The binder covers a surface of a GyrI-like domain-containing protein from Rhizobiaceae where strands and loops lie beside a helix, presenting hydrophobic side chains among charged and polar ones. The binder is a nanobody (VHH) of 116 residues. All structures and binding effects described here are computed predictions, not experimental findings.

Target sequence: MLTLPVKTRRKKQPYLSIRSRLSRRNIPRQAVVFYAELRDHMASRGIEDWGPAFMRYLVIGQDGELDMEFGYFTSRPHSGGGPVRSDFMPAGTFVTTQWTGPYDKLTDVNAMLSGWVAGNGSNWHMRPTDAGIAYGCRMEIFHLSIRHVADPAQYRTEIAILLEPPGARAA

Starting nanobody sequence: EVQLVESGGGLVQAGGSLRLSCAASGSISNVEFIGWYRQAPGKQRVVVASITPNGRTDYSNSVKGRFTISRDNAKNTVYLQMNSLKPEDTAVYYCWLFDTFFNQYWGQGTQVTVSS

Predicted complex (target, then binder):
């Protein structure tokens, strides 16, 4: 099941993450390691206000390597340590949609969002650079995942992608 | 399944102009960017210009005001008009397409040589 895309104003949101550059095929394996490391960090510091896990895509390299963050939202800021970074998701207008179902449909959801944004005359906050495609904020938020339910048909994943502000590049 | 074919390269004197074309074919319904990168001898490939499905353009600082990217959606073709060419614009120019699945497609490249 897929919700209709909507523009949503999001406030600056705190999170803890691990940033890594990796190939696409290594994401499933590395994600398990990084989320376990984040949970250990939070447990050792008595941090209990963690929210859903997320993946944030920062730069898609020319060679297909991904500069990404793997993280958890928190309701308030916390200190990082070692490989764990502390930061904020940017405030702004996002296009959001929620997919209920297995992860192999997320590519179709992304294609639909691309068409929706183009049809609305909006642009993602993204830019080609020498390093690759840089996003202001492009994320997948895992509200209900393998940690919560056994059946992949019940997974609930939000895609949220920051829009470029109106007129920001016209000047 | 996406194929990109560049044309329009060549030898030109400094101050001259060239127009590059890139014809796209195959499954191009999921495009986020189409545009141009260039690679000078011994250097890494760097961005030149890009255009989105709804016509937003971006340029590297080194080409702003001299180069113009445009798109003919009916022909699935992207153009790079290069004016006021300089010897430092000498490079292989690659047409490039980025889709919503993070796939990147590259043409074979077309040589642009700017003599002084």
């Amino acid at each position: 099941m897929l919700t209709l895309p909507v523009k949503t104003r999001r406030k600056k949101q705190p999170y803890l993450s691990i940033r890594s550059r990796l190939s696409r095929r290594n994401i499933p394996r590395q994600a398990v390691v990084f989320y376990a490391e984040l949970r250990d960090h939070m447990a050792s510091r008595g941090i209990e206000d963690w929210g859903p896990a997320f993946m944030r895509y920062l730069v898609i390299g020319q060679d297909g390597e991904l500069d990404m963050e793997f993280g958890y939202f928190t309701s308030r800021p916390h200190s990082g340590g070692g490989p764990v970074r502390s930061d904020f998701m940017p405030a702004g207008t996002f296009v959001t949609t929620q997919w209920t179902g297995p992860y192999d449909k997320l590519t179709d959801v992304n294609a639909m969002l691309s068409g929706w944004v183009a049809g609305n005359g909006s642009n993602w906050h993204m830019r080609p650079t020498d390093a690759g495609i840089a996003y202001g904020c492009r994320m997948e938020i895992f509200h209900l995942s393998i940690r919560h339910v056994a059946d992949p048909a019940q997974y609930r994943t939000e895609i949220a992608i920051l829009l470029e502000p109106p007129g920001a590049r016209a000047a | 399944e996406v194929q990109l074919v560049e044309s329009g390269g060549g030898l030109v004197q400094a101050g001259g102009s060239l127009r590059l074309s890139c014809a796209a074919s195959g499954s191009i319904s999921n495009v986020e960017f189409i545009g141009w990168y260039r690679q000078a001898p011994g250097k890494q490939r760097v961005v030149v210009a890009s255009i989105t499905p709804n016509g937003r353009t971006d340029y590297s600082n080194s080409v702003k005001g001299r180069f113009t990217i445009s798109r003919d959606n009916a022909k699935n073709t992207v153009y790079l008009q290069m004016n006021s060419l300089k010897p430092e614009d000498t490079a292989v120019y690659y047409c490039w397409l980025f889709d919503t699945f993070f796939n990147q497609y590259w043409g074979q490249g077309t040589q642009v040589t700017v003599s002084s």

Residues are numbered sequentially along each chain, not by an antibody scheme. Every substitution is in the binder, and each candidate is compared with the baseline, the best design up to that point.

## Candidate 1

As a result of E32->D and T52->A, predicted affinity toward the target is lost. In CDR1, the shorter D32 stays against target M126 and adds a hydrogen bond to S114. In CDR2, alanine lacks the hydroxyl with which T52 bonds to target N123. Either the lost bond or the shortened acid could be responsible. The starting design remains the baseline.

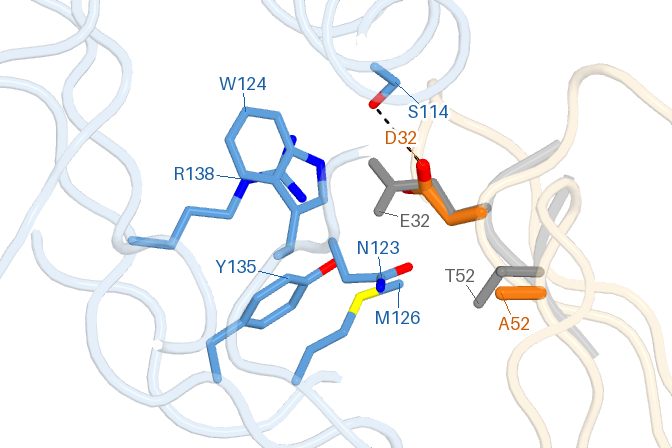
E32->D and T52->A near target S114, N123 and M126, with old side chains in gray, new ones in orange and target residues in blue. Throughout, dashed lines are the polar contacts of just the one model drawn; the text goes by what most predictions agree on, which may be fewer bonds.

## Candidate 2

F33->W with D58->L: a worse binder, by prediction. The larger W33 in CDR1 keeps target M126 and P128 but loses R127 and I133. L58 in CDR2 rests against target R127 and cannot form the salt bridge that D58 makes with R169. Removing an acid beside these arginines is plausibly costly, though the two effects are not separated. Neither substitution is kept.

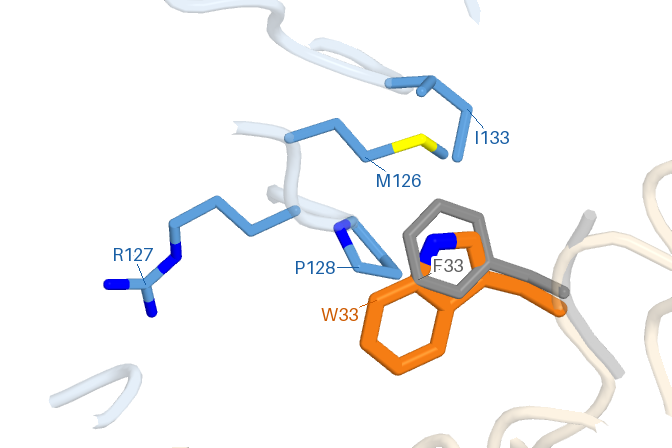
F33->W with target M126, R127, P128 and I133.

## Candidate 3

Model output for R56->V and T100->E: greatly impaired binding to the target. R56 in CDR2 lies against target N123 and pairs with E164, despite the like charge of R169 nearby. Valine touches only R169. In CDR3, E100 retains target A111 but leaves S114, and the backbone of binder F101 loses its hydrogen bond to target R24. The missing salt bridge and a new charge beside the helix may both contribute. The baseline stands.

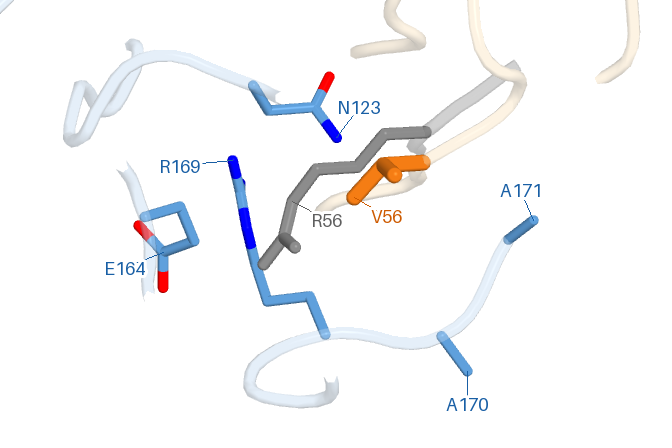
R56->V with target N123, E164 and R169.

## Candidate 4

The binder is altered by T52->A and F101->L. Its modelled grip on the target is thereby kept about as it was. A52 again gives up target N123, while L101 in CDR3 holds T107 and the backbone bond to R24 but no longer reaches A111. The T52 hydrogen bond thus appears dispensable, which points toward E32->D as the liability in candidate 1. The pair is not carried forward.

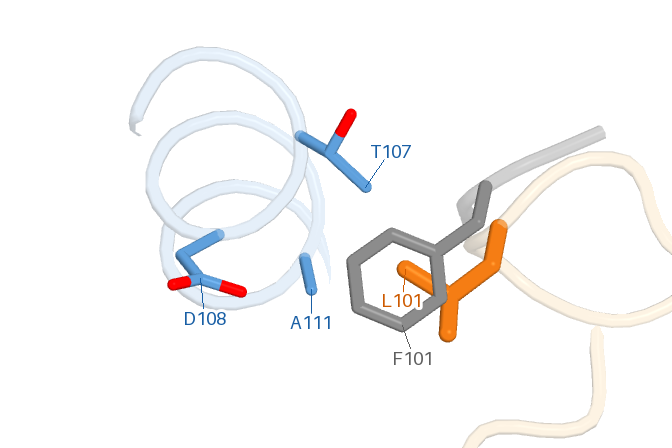
F101->L with target T107, D108 and A111.

## Candidate 5

Once E32->Y and N54->D are in the sequence, affinity is expected to be lower. Y32 stays on target M126 and bonds to S114, but carries no charge. N54 in CDR2 hydrogen-bonds to target N123 and the S122 backbone, whereas aspartate, lacking the amide donor, only grazes N123. In CDR3, F102 trades target Y57 for W124 and F101 loses its bond to R24, so the cost may be spread across several loops. The baseline is unchanged.

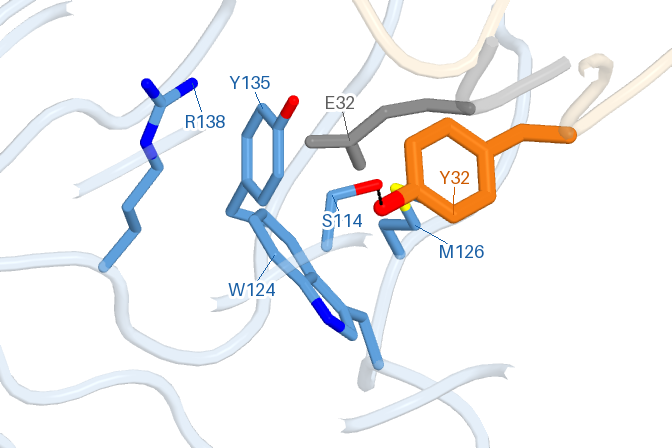
E32->Y with target S114, W124 and M126.

## Candidate 6

With F98->Y and F102->R, this binder is predicted to grip the target better. Both positions are in CDR3. Y98 preserves the ring contact with target I60 and I133, and its hydroxyl adds a hydrogen bond to Y135. R102 gives up target Y57 and I60 but forms a salt bridge with E140, although it sits near the positive R24 and R138. The new polar pairings probably outweigh that repulsion, but neither substitution can be credited alone. This design becomes the baseline.

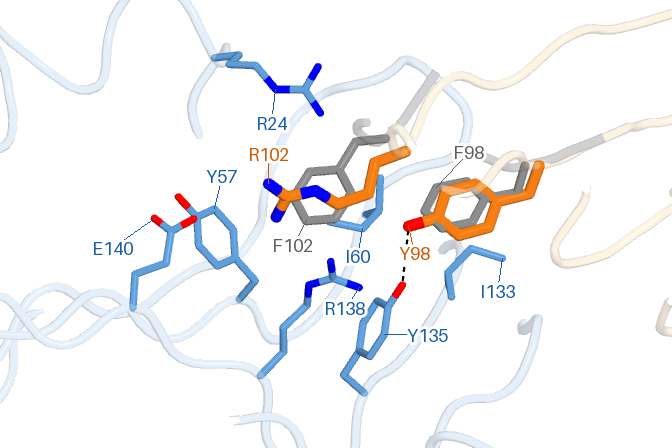
F98->Y and F102->R with target R24, I60, I133, Y135, R138 and E140.

## Candidate 7

As a result of D58->F and Y98->V, a great deal of predicted affinity is lost. In this baseline D58 pairs with target R127, and phenylalanine replaces that salt bridge with nonpolar contact against R127 and P128. The small V98 reaches target I133 but neither I60 nor Y135. The loss is consistent with removing both a charge pair and a well-fitted ring. Both substitutions are discarded.

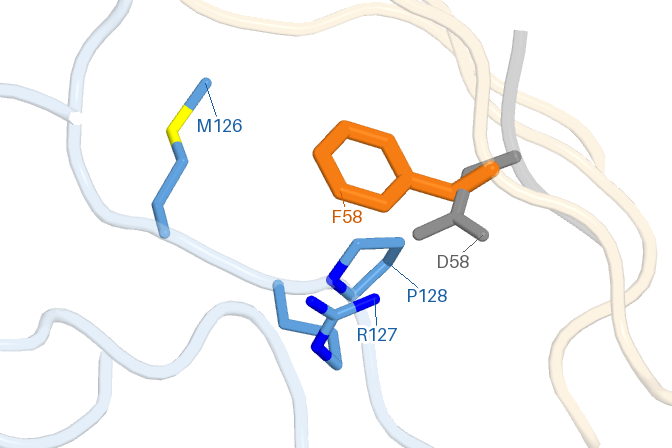
D58->F with target M126, R127 and P128.

## Candidate 8

W96->I with Y98->L: a worse binder in the model. W96 in CDR3 spans target P128 and I133, while isoleucine scarcely reaches I133. L98 keeps target I60 and I133 but cannot bond to Y135. Binder E32 picks up Y135 and a salt bridge with R138, apparently without making up for the two lost rings. The baseline is retained.

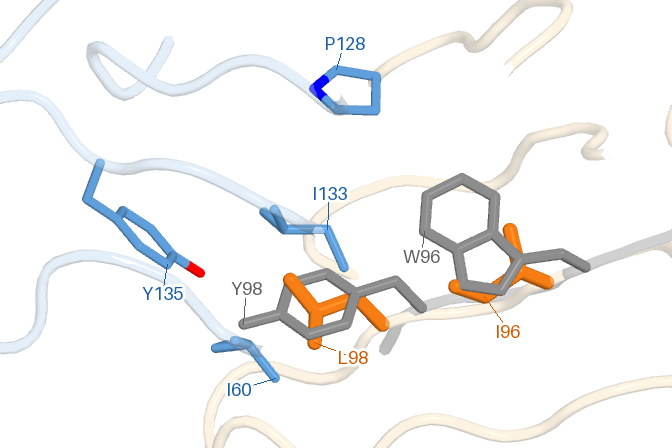
W96->I and Y98->L with target I60, P128, I133 and Y135.

## Candidate 9

Model output for R56->Y and Y98->L: severely impaired binding to the target. Y56 lies against target N123 and R169 but offers no positive charge to the nearby E164. L98 here touches only I133, and binder R102 loses its contact with target R138. Since Y98->L is shared with the milder candidate 8, replacing R56 seems more costly than replacing W96. Neither substitution is adopted.

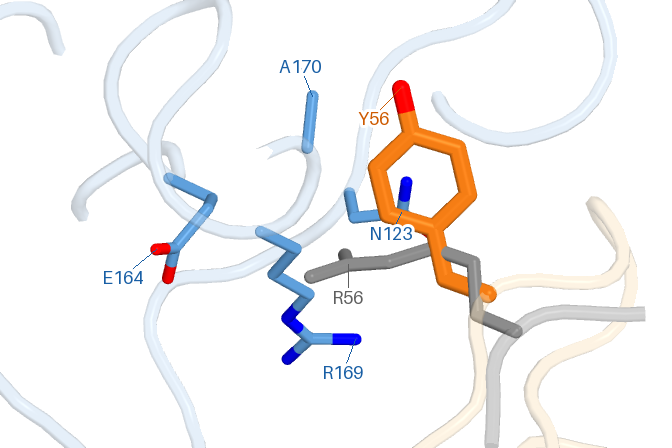
R56->Y with target N123, E164 and R169.

## Candidate 10

The binder is altered by F101->Y and Q104->F. Its predicted grip on the target is thereby tightened. Y101 keeps T107 and A111 on the target helix and adds a hydrogen bond to D108. Q104, also in CDR3, touches target Q62 and bonds to the G61 backbone. Phenylalanine gives up that bond but spreads across I60, G61, Q62, G132 and I133. A flat ring suits a patch of glycines and isoleucines, and probably extends the hydrophobic core beside binder Y98. Both substitutions enter the new baseline.

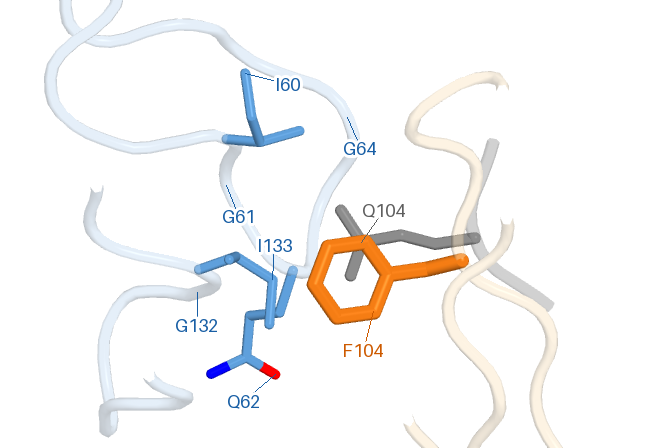
Q104->F with target I60, G61, Q62, G132 and I133.

## Candidate 11

Once R56->L and Y98->L are in the sequence, computed affinity is much lower. L56 contacts target N123, E164 and R169, but the salt bridge to E164 is gone. L98 again lacks the bond to Y135, which binder E32 takes up. Valine, tyrosine and leucine at position 56 all accompany large losses, suggesting that nonpolar contact cannot replace the arginine, although none is tested alone. The baseline stands.

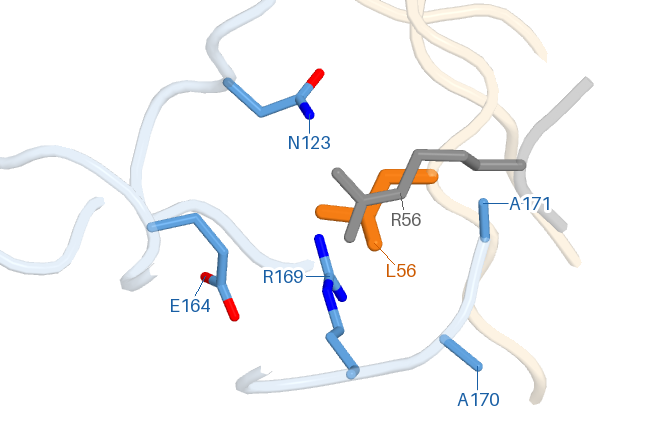
R56->L with target N123, E164 and R169.

## Candidate 12

With Y101->R and N103->Y, this binder is expected to grip the target about the same. R101 leaves target T107, D108 and A111, making only a backbone bond to R24. Y103 in CDR3 preserves the asparagine's hydrogen bond to R24 and also lies against that residue. Either this added contact offsets the loss, or the helix contacts of position 101 matter little. The pair is not kept.

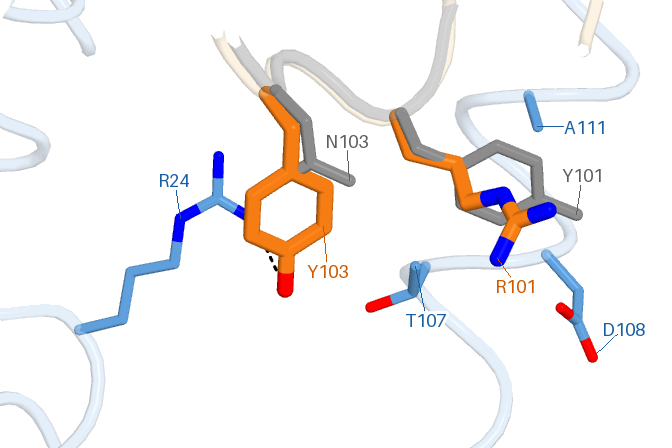
Y101->R and N103->Y with target R24, T107, D108 and A111.

## Candidate 13

As a result of Y98->E and Y101->L, predicted affinity falls sharply. The complex cannot be modelled reliably, so no new contacts can be described. Leucine at 101 is tolerated in candidate 4, which makes E98 the likelier cause: it would put a charge where a ring covers the hydrophobic target I60 and I133. The baseline is unchanged.

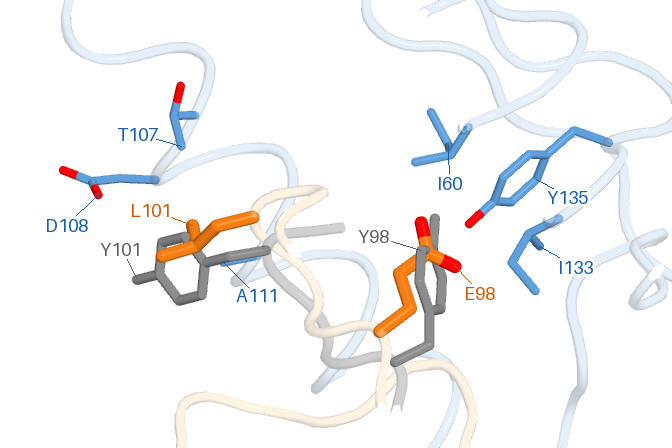
Y98->E and Y101->L with target I60, T107, D108, A111, I133 and Y135.

## Candidate 14

E32->N with F33->L: a predicted worse binder. N32 keeps a hydrogen bond to target S114 but loses M126. L33 touches the same M126, P128 and I133 as phenylalanine, perhaps less fully. Farther away, the binder's framework loses the Y37 contact with target D130 and the R45 backbone bond to Q62, hinting that smaller CDR1 side chains shift its seating. Both substitutions are dropped.

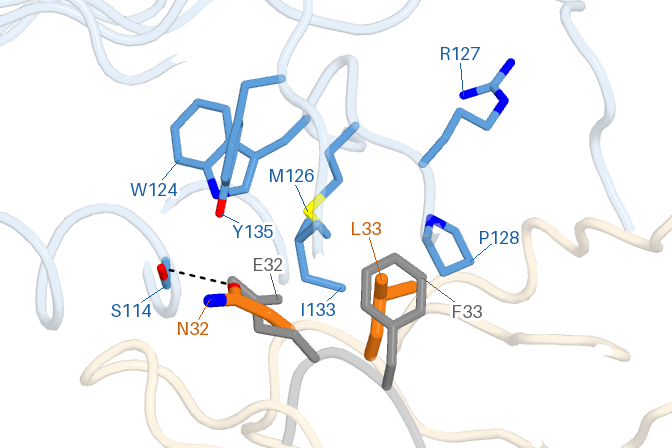
E32->N and F33->L with target S114, M126, P128 and I133.

## Candidate 15

Model output for F33->W and Y101->F: essentially unaltered binding to the target. W33 here keeps target M126, P128 and I133, and F101 holds T107 and A111 while losing D108. Unless the two effects cancel, the Y101 hydroxyl contributes little, which favors Q104->F as the main gain in candidate 10. The tolerance of W33 likewise points toward D58->L as the cost in candidate 2. The baseline is retained.

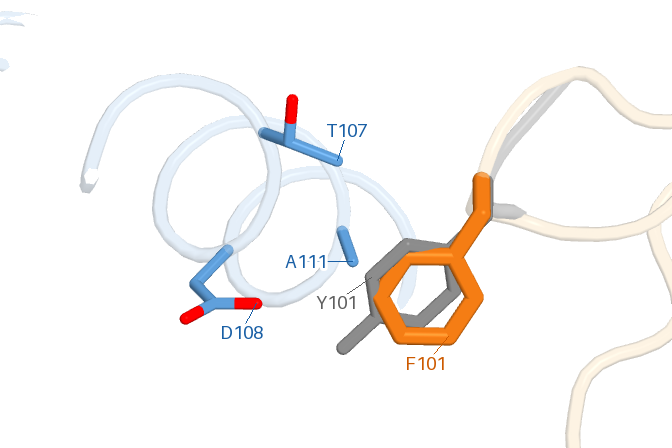
Y101->F with target T107, D108 and A111.

## Candidate 16

The binder is altered by D58->E and Y98->W. Its modelled grip on the target is thereby greatly loosened. E58 keeps the negative charge but loses the salt bridge, only brushing target R127. W98 covers I60 and I133 without bonding to Y135, and binder R45 and R102 lose their backbone bonds to target Q62 and R24. Both positions appear sensitive to size as well as chemistry, though their shares cannot be separated. Neither substitution is kept.

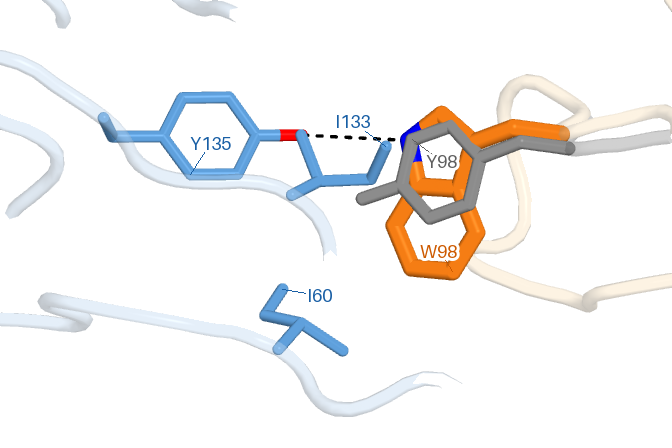
Y98->W with target I60, I133 and Y135.

## The final design

The best design is candidate 10, carrying F98->Y, F101->Y, F102->R and Q104->F, all in CDR3. It is predicted to bind far better than the starting nanobody, and its interface is modelled with confidence.

Final sequence: EVQLVESGGGLVQAGGSLRLSCAASGSISNVEFIGWYRQAPGKQRVVVASITPNGRTDYSNSVKGRFTISRDNAKNTVYLQMNSLKPEDTAVYYCWLYDTYRNFYWGQGTQVTVSS

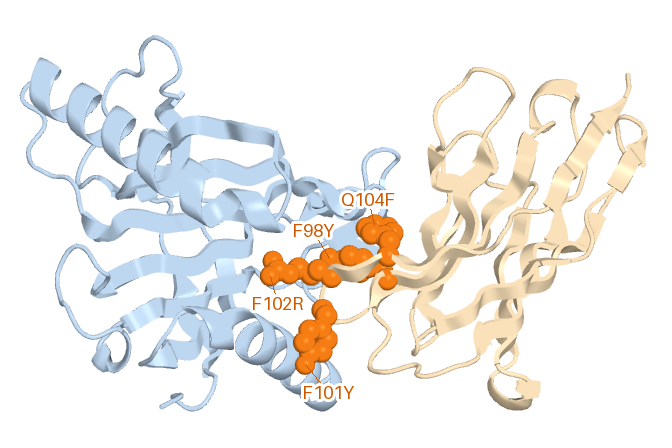
The whole final complex, with the target in pale blue, the binder in pale orange and the side chains that differ from the start as orange spheres.

## What the target wants

Because substitutions come in pairs, preferences at single positions are inferences. The predictions favor an aromatic core of binder F33, W96, Y98 and F104 over target I60, M126, P128 and I133. Tyrosine best suits position 98, where it also bonds to target Y135, and phenylalanine at 104 covers the adjacent glycines. The binder's framework residues Y37, R45, V46, V47 and W106 lie along target Q62, T129 and D130 and are never varied.

Around this core, the predictions favor binder R56 opposite target E164, the short acid D58 opposite R127, and E32 beside S114 and M126. R102 belongs to an improved design, but its salt bridge to target E140 is absent from the final model. Position 101 accepts varied side chains, and A52, W33 and Y103 appear tolerable.

The models disfavor uncharged replacements for R56, hydrophobic or longer side chains at 58, and smaller, bulkier or acidic ones at 98. Replacing E32 or shrinking the rings at 33 and 96 also accompanies weaker predicted binding.